The binder covers a surface of the target, a DUF1330 domain-containing protein from Pseudomonadota, where a helix runs through a short loop into a β-strand. Hydrophobic side chains lie among charged ones here, and the strand offers backbone groups for hydrogen bonding.

Target sequence: MWIRSAFWTGNIKAGQEAAFRQGIDIEMIPGLQRLAGVRGAKALWPHRYEDKAPEHACIVLVEFDSVEAIEHMLASPERAALRKQALRLIEMFDGALTHIDCEVG

Starting sequence of the 77-residue minibinder: MEPIDQVKQYLSDNGIDHNVELLEATDGGPWLFLELKFGDQAFYFKIEPDGLTEAEIEAKLEKIVAFYRASVAMRSQ

The predicted pose of the binder on its target:
Amino acid sequence: MWIRSAFWTGNIKAGQEAAFRQGIDIEMIPGLQRLAGVRGAKALWPHRYEDKAPEHACIVLVEFDSVEAIEHMLASPERAALRKQALRLIEMFDGALTHIDCEVG
Amino acid sequence: MEPIDQVKQYLSDNGIDHNVELLEATDGGPWLFLELKFGDQAFYFKIEPDGLTEAEIEAKLEKIVAFYRASVAMRSQ
Repeated sequence: MWIRSAFWTGNIKAGQEAAFRQGIDIEMIPGLQRLAGVRGAKALWPHRYEDKAPEHACIVLVEFDSVEAIEHMLASPERAALRKQALRLIEMFDGALTHIDCEVG
Repeated sequence: MEPIDQVKQYLSDNGIDHNVELLEATDGGPWLFLELKFGDQAFYFKIEPDGLTEAEIEAKLEKIVAFYRASVAMRSQ
């Protein structure tokens, strides 16, 4: 099993916290769950940061059977259809969006 | 210089493969979508240029590039 993690590192714009959370939970997660090759998608909302952990405002986990499934999803037109939702989230955010693809041990 | 041209030039001067788009926010007003590339990886950032001087835009770019370079260095080890 493989997990593609998205890290939102930084801060949601003041006054837009609820809208950002709704955009992740209600719009982005269901959209990701519908992509071909996606076995599941979840949003994680950090509660506590220890050991000087990076201050991620949100972490999104997307499950795949293989790295090839990740690559196929990234090249798909169905992923491109989520662009509007992703851009709306980015405009509400002061920081970086980055991704890490990991094999589950 | 237009903010989008300043951003593109700064990233080029720093040797960073990139895509930059000028977009209109949901409530109006411009923003710059930045995609900074390293191989098959991409790093995404926003700059809102309205009301910023060229020096203020450069200060934001310095932070963005520092984040990018730190992330790239971790992946090259």

All structures and effects on binding described here are computed, and none is measured. Each trial makes one mutation in the parent, the best binder up to that point.

In the first trial, predicted affinity after T26Y stands far below that of the parent. T26 lies in a binder loop and hydrogen-bonds to target E91 through both backbone and side chain. With tyrosine there, the binder can no longer be placed reliably on the target. A small hydroxyl-bearing residue probably fits against the glutamate in a way that a long aromatic one cannot.

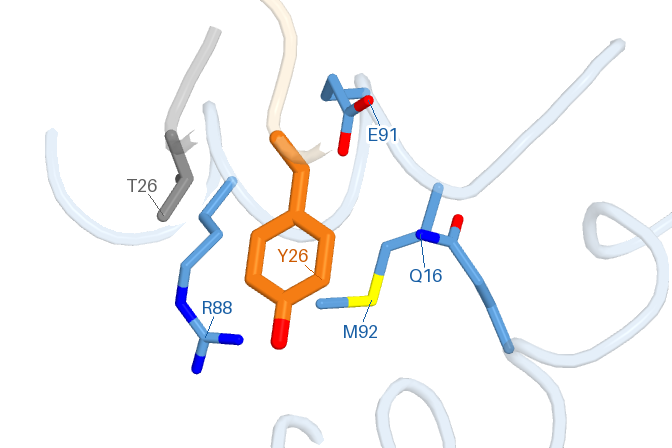
T26Y beside target R88, E91 and M92, with the old side chain in gray, the new one in orange and target residues in blue. The close-ups each come from a single predicted structure, whose polar contacts are dashed; the text counts only contacts that most of the models share.

The S71E variant shows greatly improved binding in the prediction. Position 71 belongs to the binder's second helix, and neither serine nor glutamate makes a lasting contact with the target, so the contacts do not explain the gain. S71E is carried forward in the new parent.

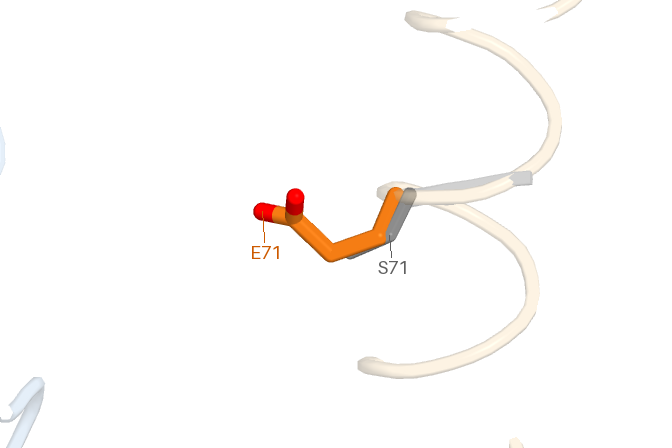
S71E, with no target residue near enough to be drawn.

Consider F45N. Relative to the parent, computed affinity is sharply lowered. F45, on the binder's third strand, rests against target A96, and asparagine reaches the same residue. The likely difference is the quality of the contact: an alanine methyl group is well covered by a phenyl ring but offers nothing to a polar amide.

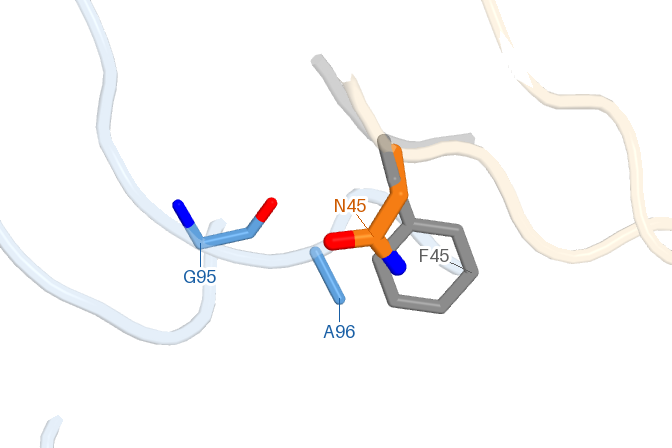
F45N beside target G95 and A96.

Modelled affinity after A25K stands above that of the parent. On the binder's first strand, alanine lies against target E91. Lysine keeps that contact, although it also brings a positive charge near target K13. Its longer chain and its attraction to the glutamate may outweigh the repulsion. The parent now carries A25K/S71E.

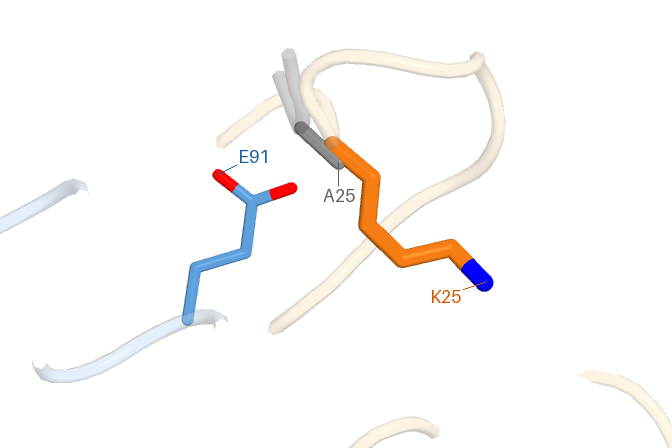
A25K beside target E91.

The F45N variant of this new parent shows reduced predicted binding. Asparagine again touches target A96, and binder K25 no longer sits close to target K13. Any relief of that repulsion is evidently too small to pay for the missing ring, and F45 stays.

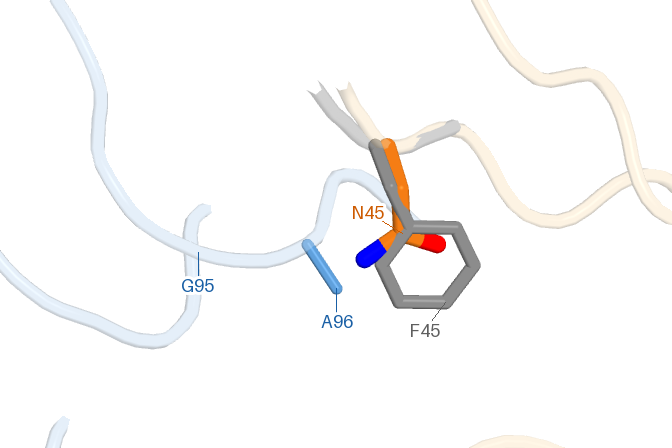
F45N in the A25K/S71E parent, with target G95 and A96.

Consider next F43V, which lowers the expected affinity. Both phenylalanine and valine at this third-strand position lean on target T98, but in the variant binder F67 loses its own contact with that threonine. The larger residue may therefore support its neighbor's packing as well as touching the target itself.

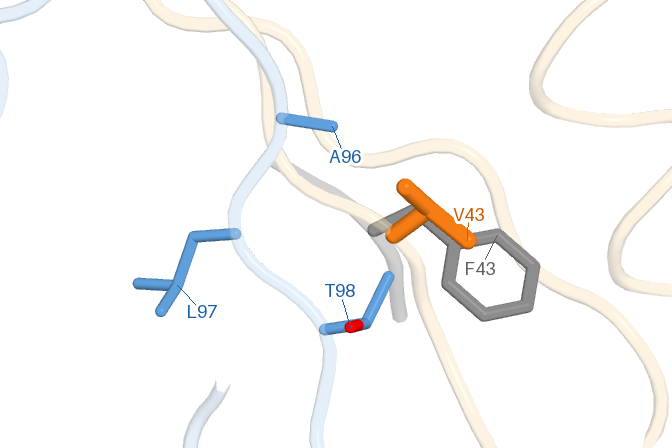
F43V beside target A96, L97 and T98.

After F67L, predicted affinity falls far below the parent's. From the binder's second helix, F67 spans target T9, A96 and T98, whereas leucine holds no steady contact with the target. Hydrophobic character alone seems insufficient, because covering these short side chains takes the reach and breadth of the ring.

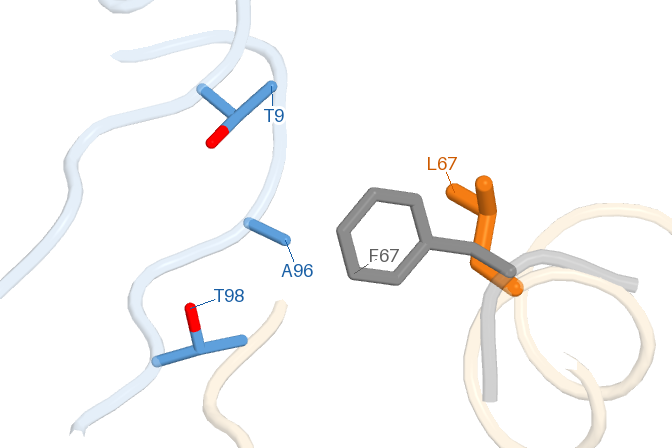
F67L beside target T9, A96 and T98.

The R75F variant shows much weaker modelled binding. In the parent, R75 extends from the binder's second helix to hydrogen-bond with the backbone of target H99. A phenylalanine side chain has no donor for that bond and only grazes target I100, which appears to be a poor exchange.

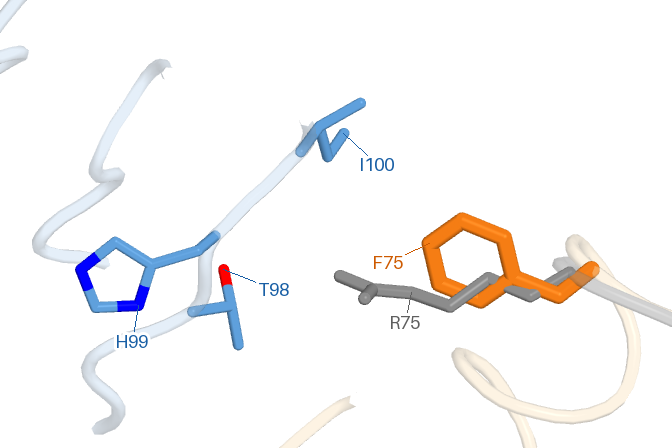
R75F beside target T98, H99 and I100.

Now take E48D. Computed affinity is greatly lowered relative to the parent. E48, in a binder loop, forms a salt bridge with target K13, while the aspartate variant yields no dependable bound structure. Since the charge is conserved and the side chain is just one methylene shorter, reach to the lysine is the probable issue.

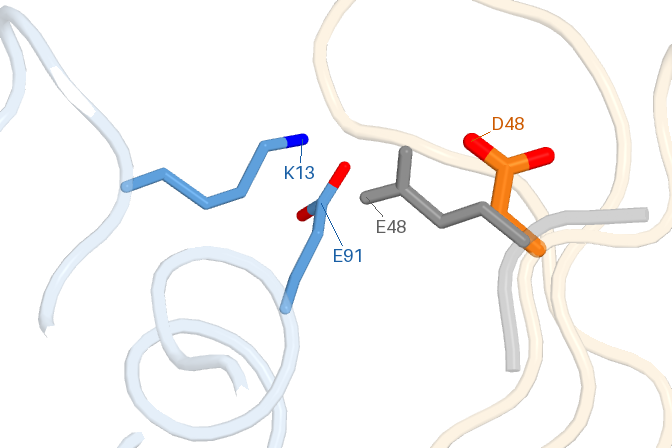
E48D beside target K13 and E91.

Predicted affinity after K46R stands below that of the parent. K46, on the binder's third strand, lies against target I90 and E91, hydrogen-bonds to the backbone of target E91 and F93, and forms a salt bridge with target D94. Arginine preserves all of this, but it also presses against target K13, a like charge that was already close.

Elsewhere, binder W31 gains a hydrogen bond to target E91, while binder K25 stops packing against that glutamate and binder D27 is no longer near it. These mixed changes give no single cause, though the bulkier guanidinium group may fit the site less comfortably than an amine.

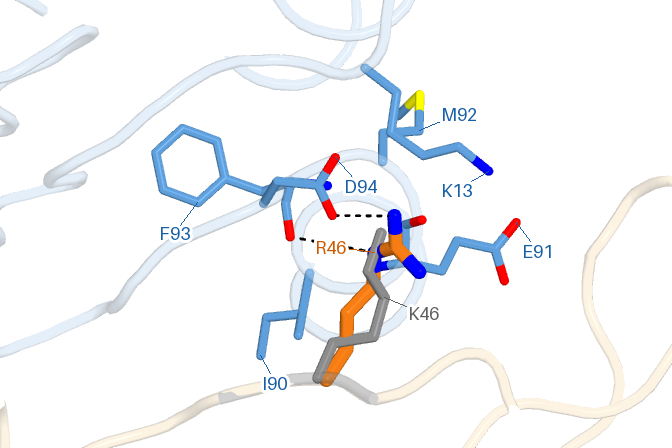
K46R among target K13, I90, E91, F93 and D94.

The Y44R variant shows a large loss of computed binding. Y44 pairs the backbone of the binder's third strand with that of target L97 and also packs against this leucine. With arginine, the binder's position on the target becomes uncertain. Arginine has the same backbone groups, so the result suggests that the aromatic side chain helps hold the strands together.

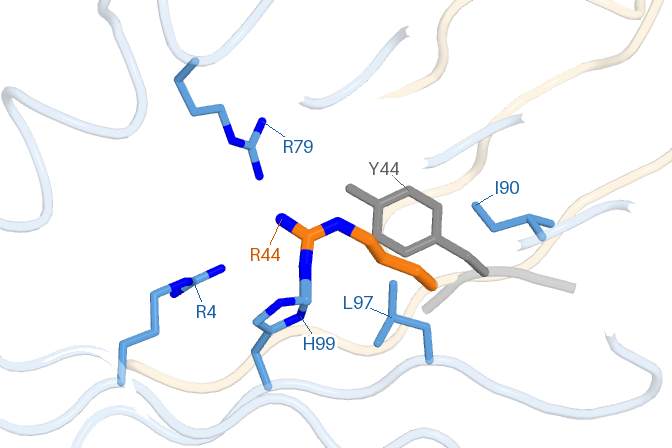
Y44R among target R4, R79, I90, L97 and H99.

Consider F43W. Against the parent, expected affinity is strongly lowered. Tryptophan keeps the contact with target T98, and binder R75 even gains one with target I100, so the contacts alone do not account for the loss. Taken with F43V, the result suggests a space matched to phenylalanine, which valine underfills and tryptophan crowds.

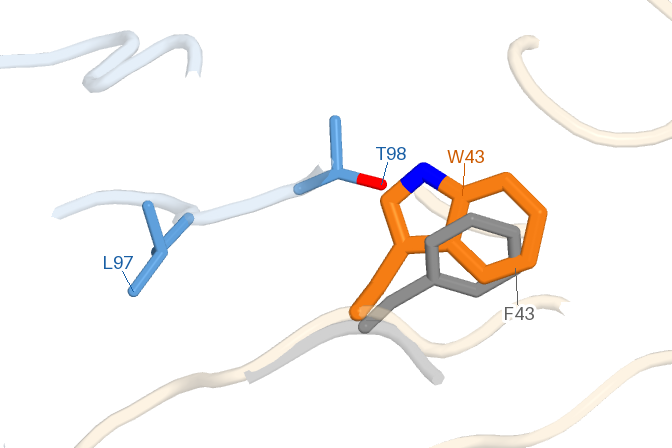
F43W beside target L97 and T98.

Modelled affinity after R75L lies far below that of the parent. The hydrogen bond to the backbone of target H99 disappears, leucine finds no stable contact in its place, and binder F67 loses touch with target T9. An aromatic and an aliphatic replacement have now both fared badly, which points to the long, hydrogen-bonding side chain of arginine as the useful feature.

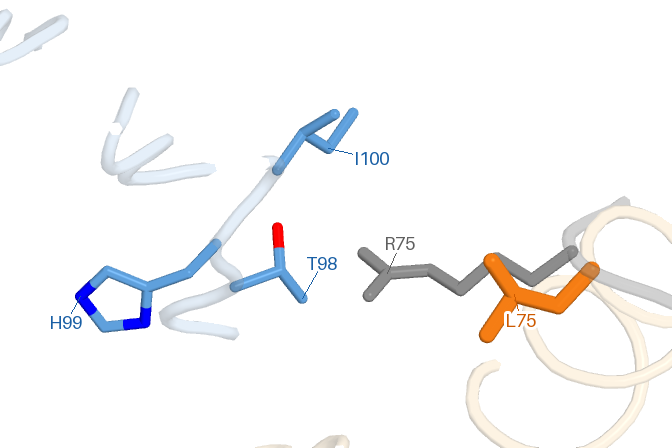
R75L beside target T98, H99 and I100.

The E21P variant shows severely reduced binding in the prediction. E21, on the binder's first strand, forms a salt bridge with target R83, and the proline variant gives no trustworthy arrangement of the complex. Proline removes the charge, but it also lacks a backbone NH and tends to distort strands. Either effect could be responsible.

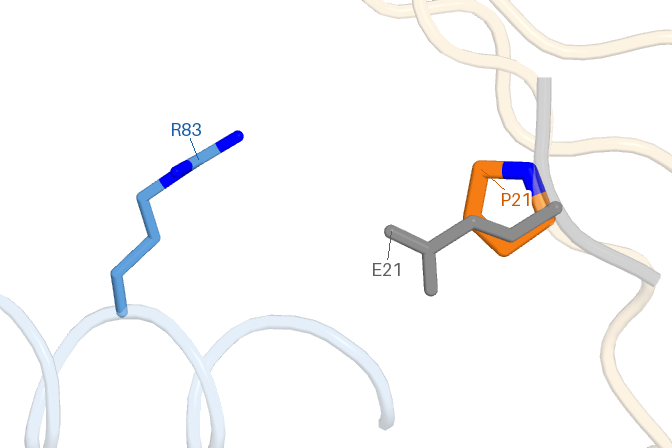
E21P beside target R83.

Turn to A55E. Relative to the parent, computed affinity is neither clearly raised nor clearly lowered. Neither residue at this position in the binder's second helix makes a persistent contact with the target, which is consistent with a tolerant site outside the interface. The mutation is not kept.

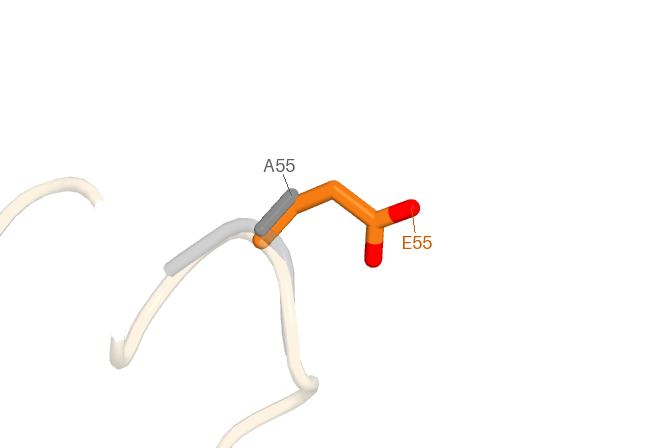
A55E, with no target residue near enough to be drawn.

Predicted affinity after K25N stands far below that of the parent. Asparagine still touches target E91, and the like-charge approaches of binder position 25 to target K13 and of binder D27 to target E91 are gone. However, binder K46 loses its salt bridge with target D94. That loss, along with the removal of a positive charge beside the target glutamate, may explain the decline.

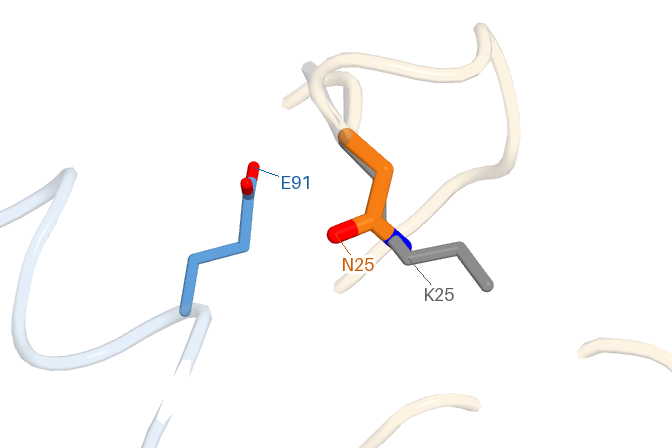
K25N beside target E91.

The best design overall is A25K/S71E. It is predicted to bind far better than the starting design, and its interface is modelled with confidence.

Final sequence: MEPIDQVKQYLSDNGIDHNVELLEKTDGGPWLFLELKFGDQAFYFKIEPDGLTEAEIEAKLEKIVAFYRAEVAMRSQ

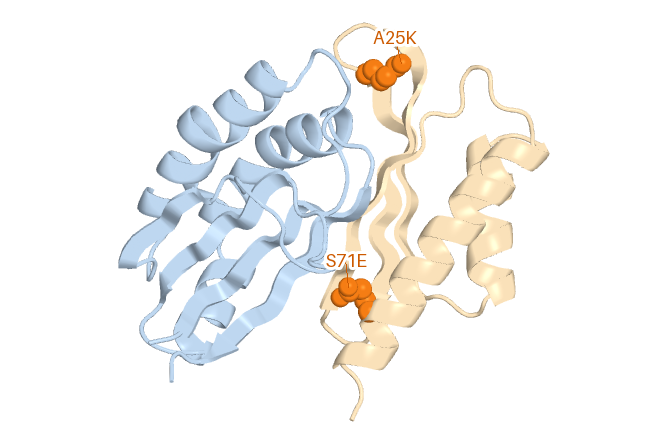
The final complex, with the target in pale blue, the binder in pale orange and the side chains of A25K/S71E as orange spheres.

Along the target's strand, the predictions favor backbone pairing supported by aromatic side chains: binder Y44 on target L97, F45 on target A96, F43 on target T98, and F67 across target T9, A96 and T98. Binder R75 adds a hydrogen bond to the backbone of target H99. On the target's helix, binder L23, W31 and F33 cover the hydrophobic patch formed by target L87 and I90, although no trial tests them.

Around this core, the predictions favor polar residues of the proper length: binder glutamates at 21 and 48 for target R83 and K13, lysine at 25 and threonine at 26 beside target E91, and lysine at 46 for target D94 and the nearby backbone. They also favor glutamate at binder position 71, for reasons the contacts leave open. They disfavor shrinking or enlarging F43, replacing the other rings on the target's strand with polar or aliphatic residues, and giving the binder a hydrophobic residue at 75, a bulky one at 26 or proline at 21. Even E48D and K46R, which conserve charge, are expected to weaken binding.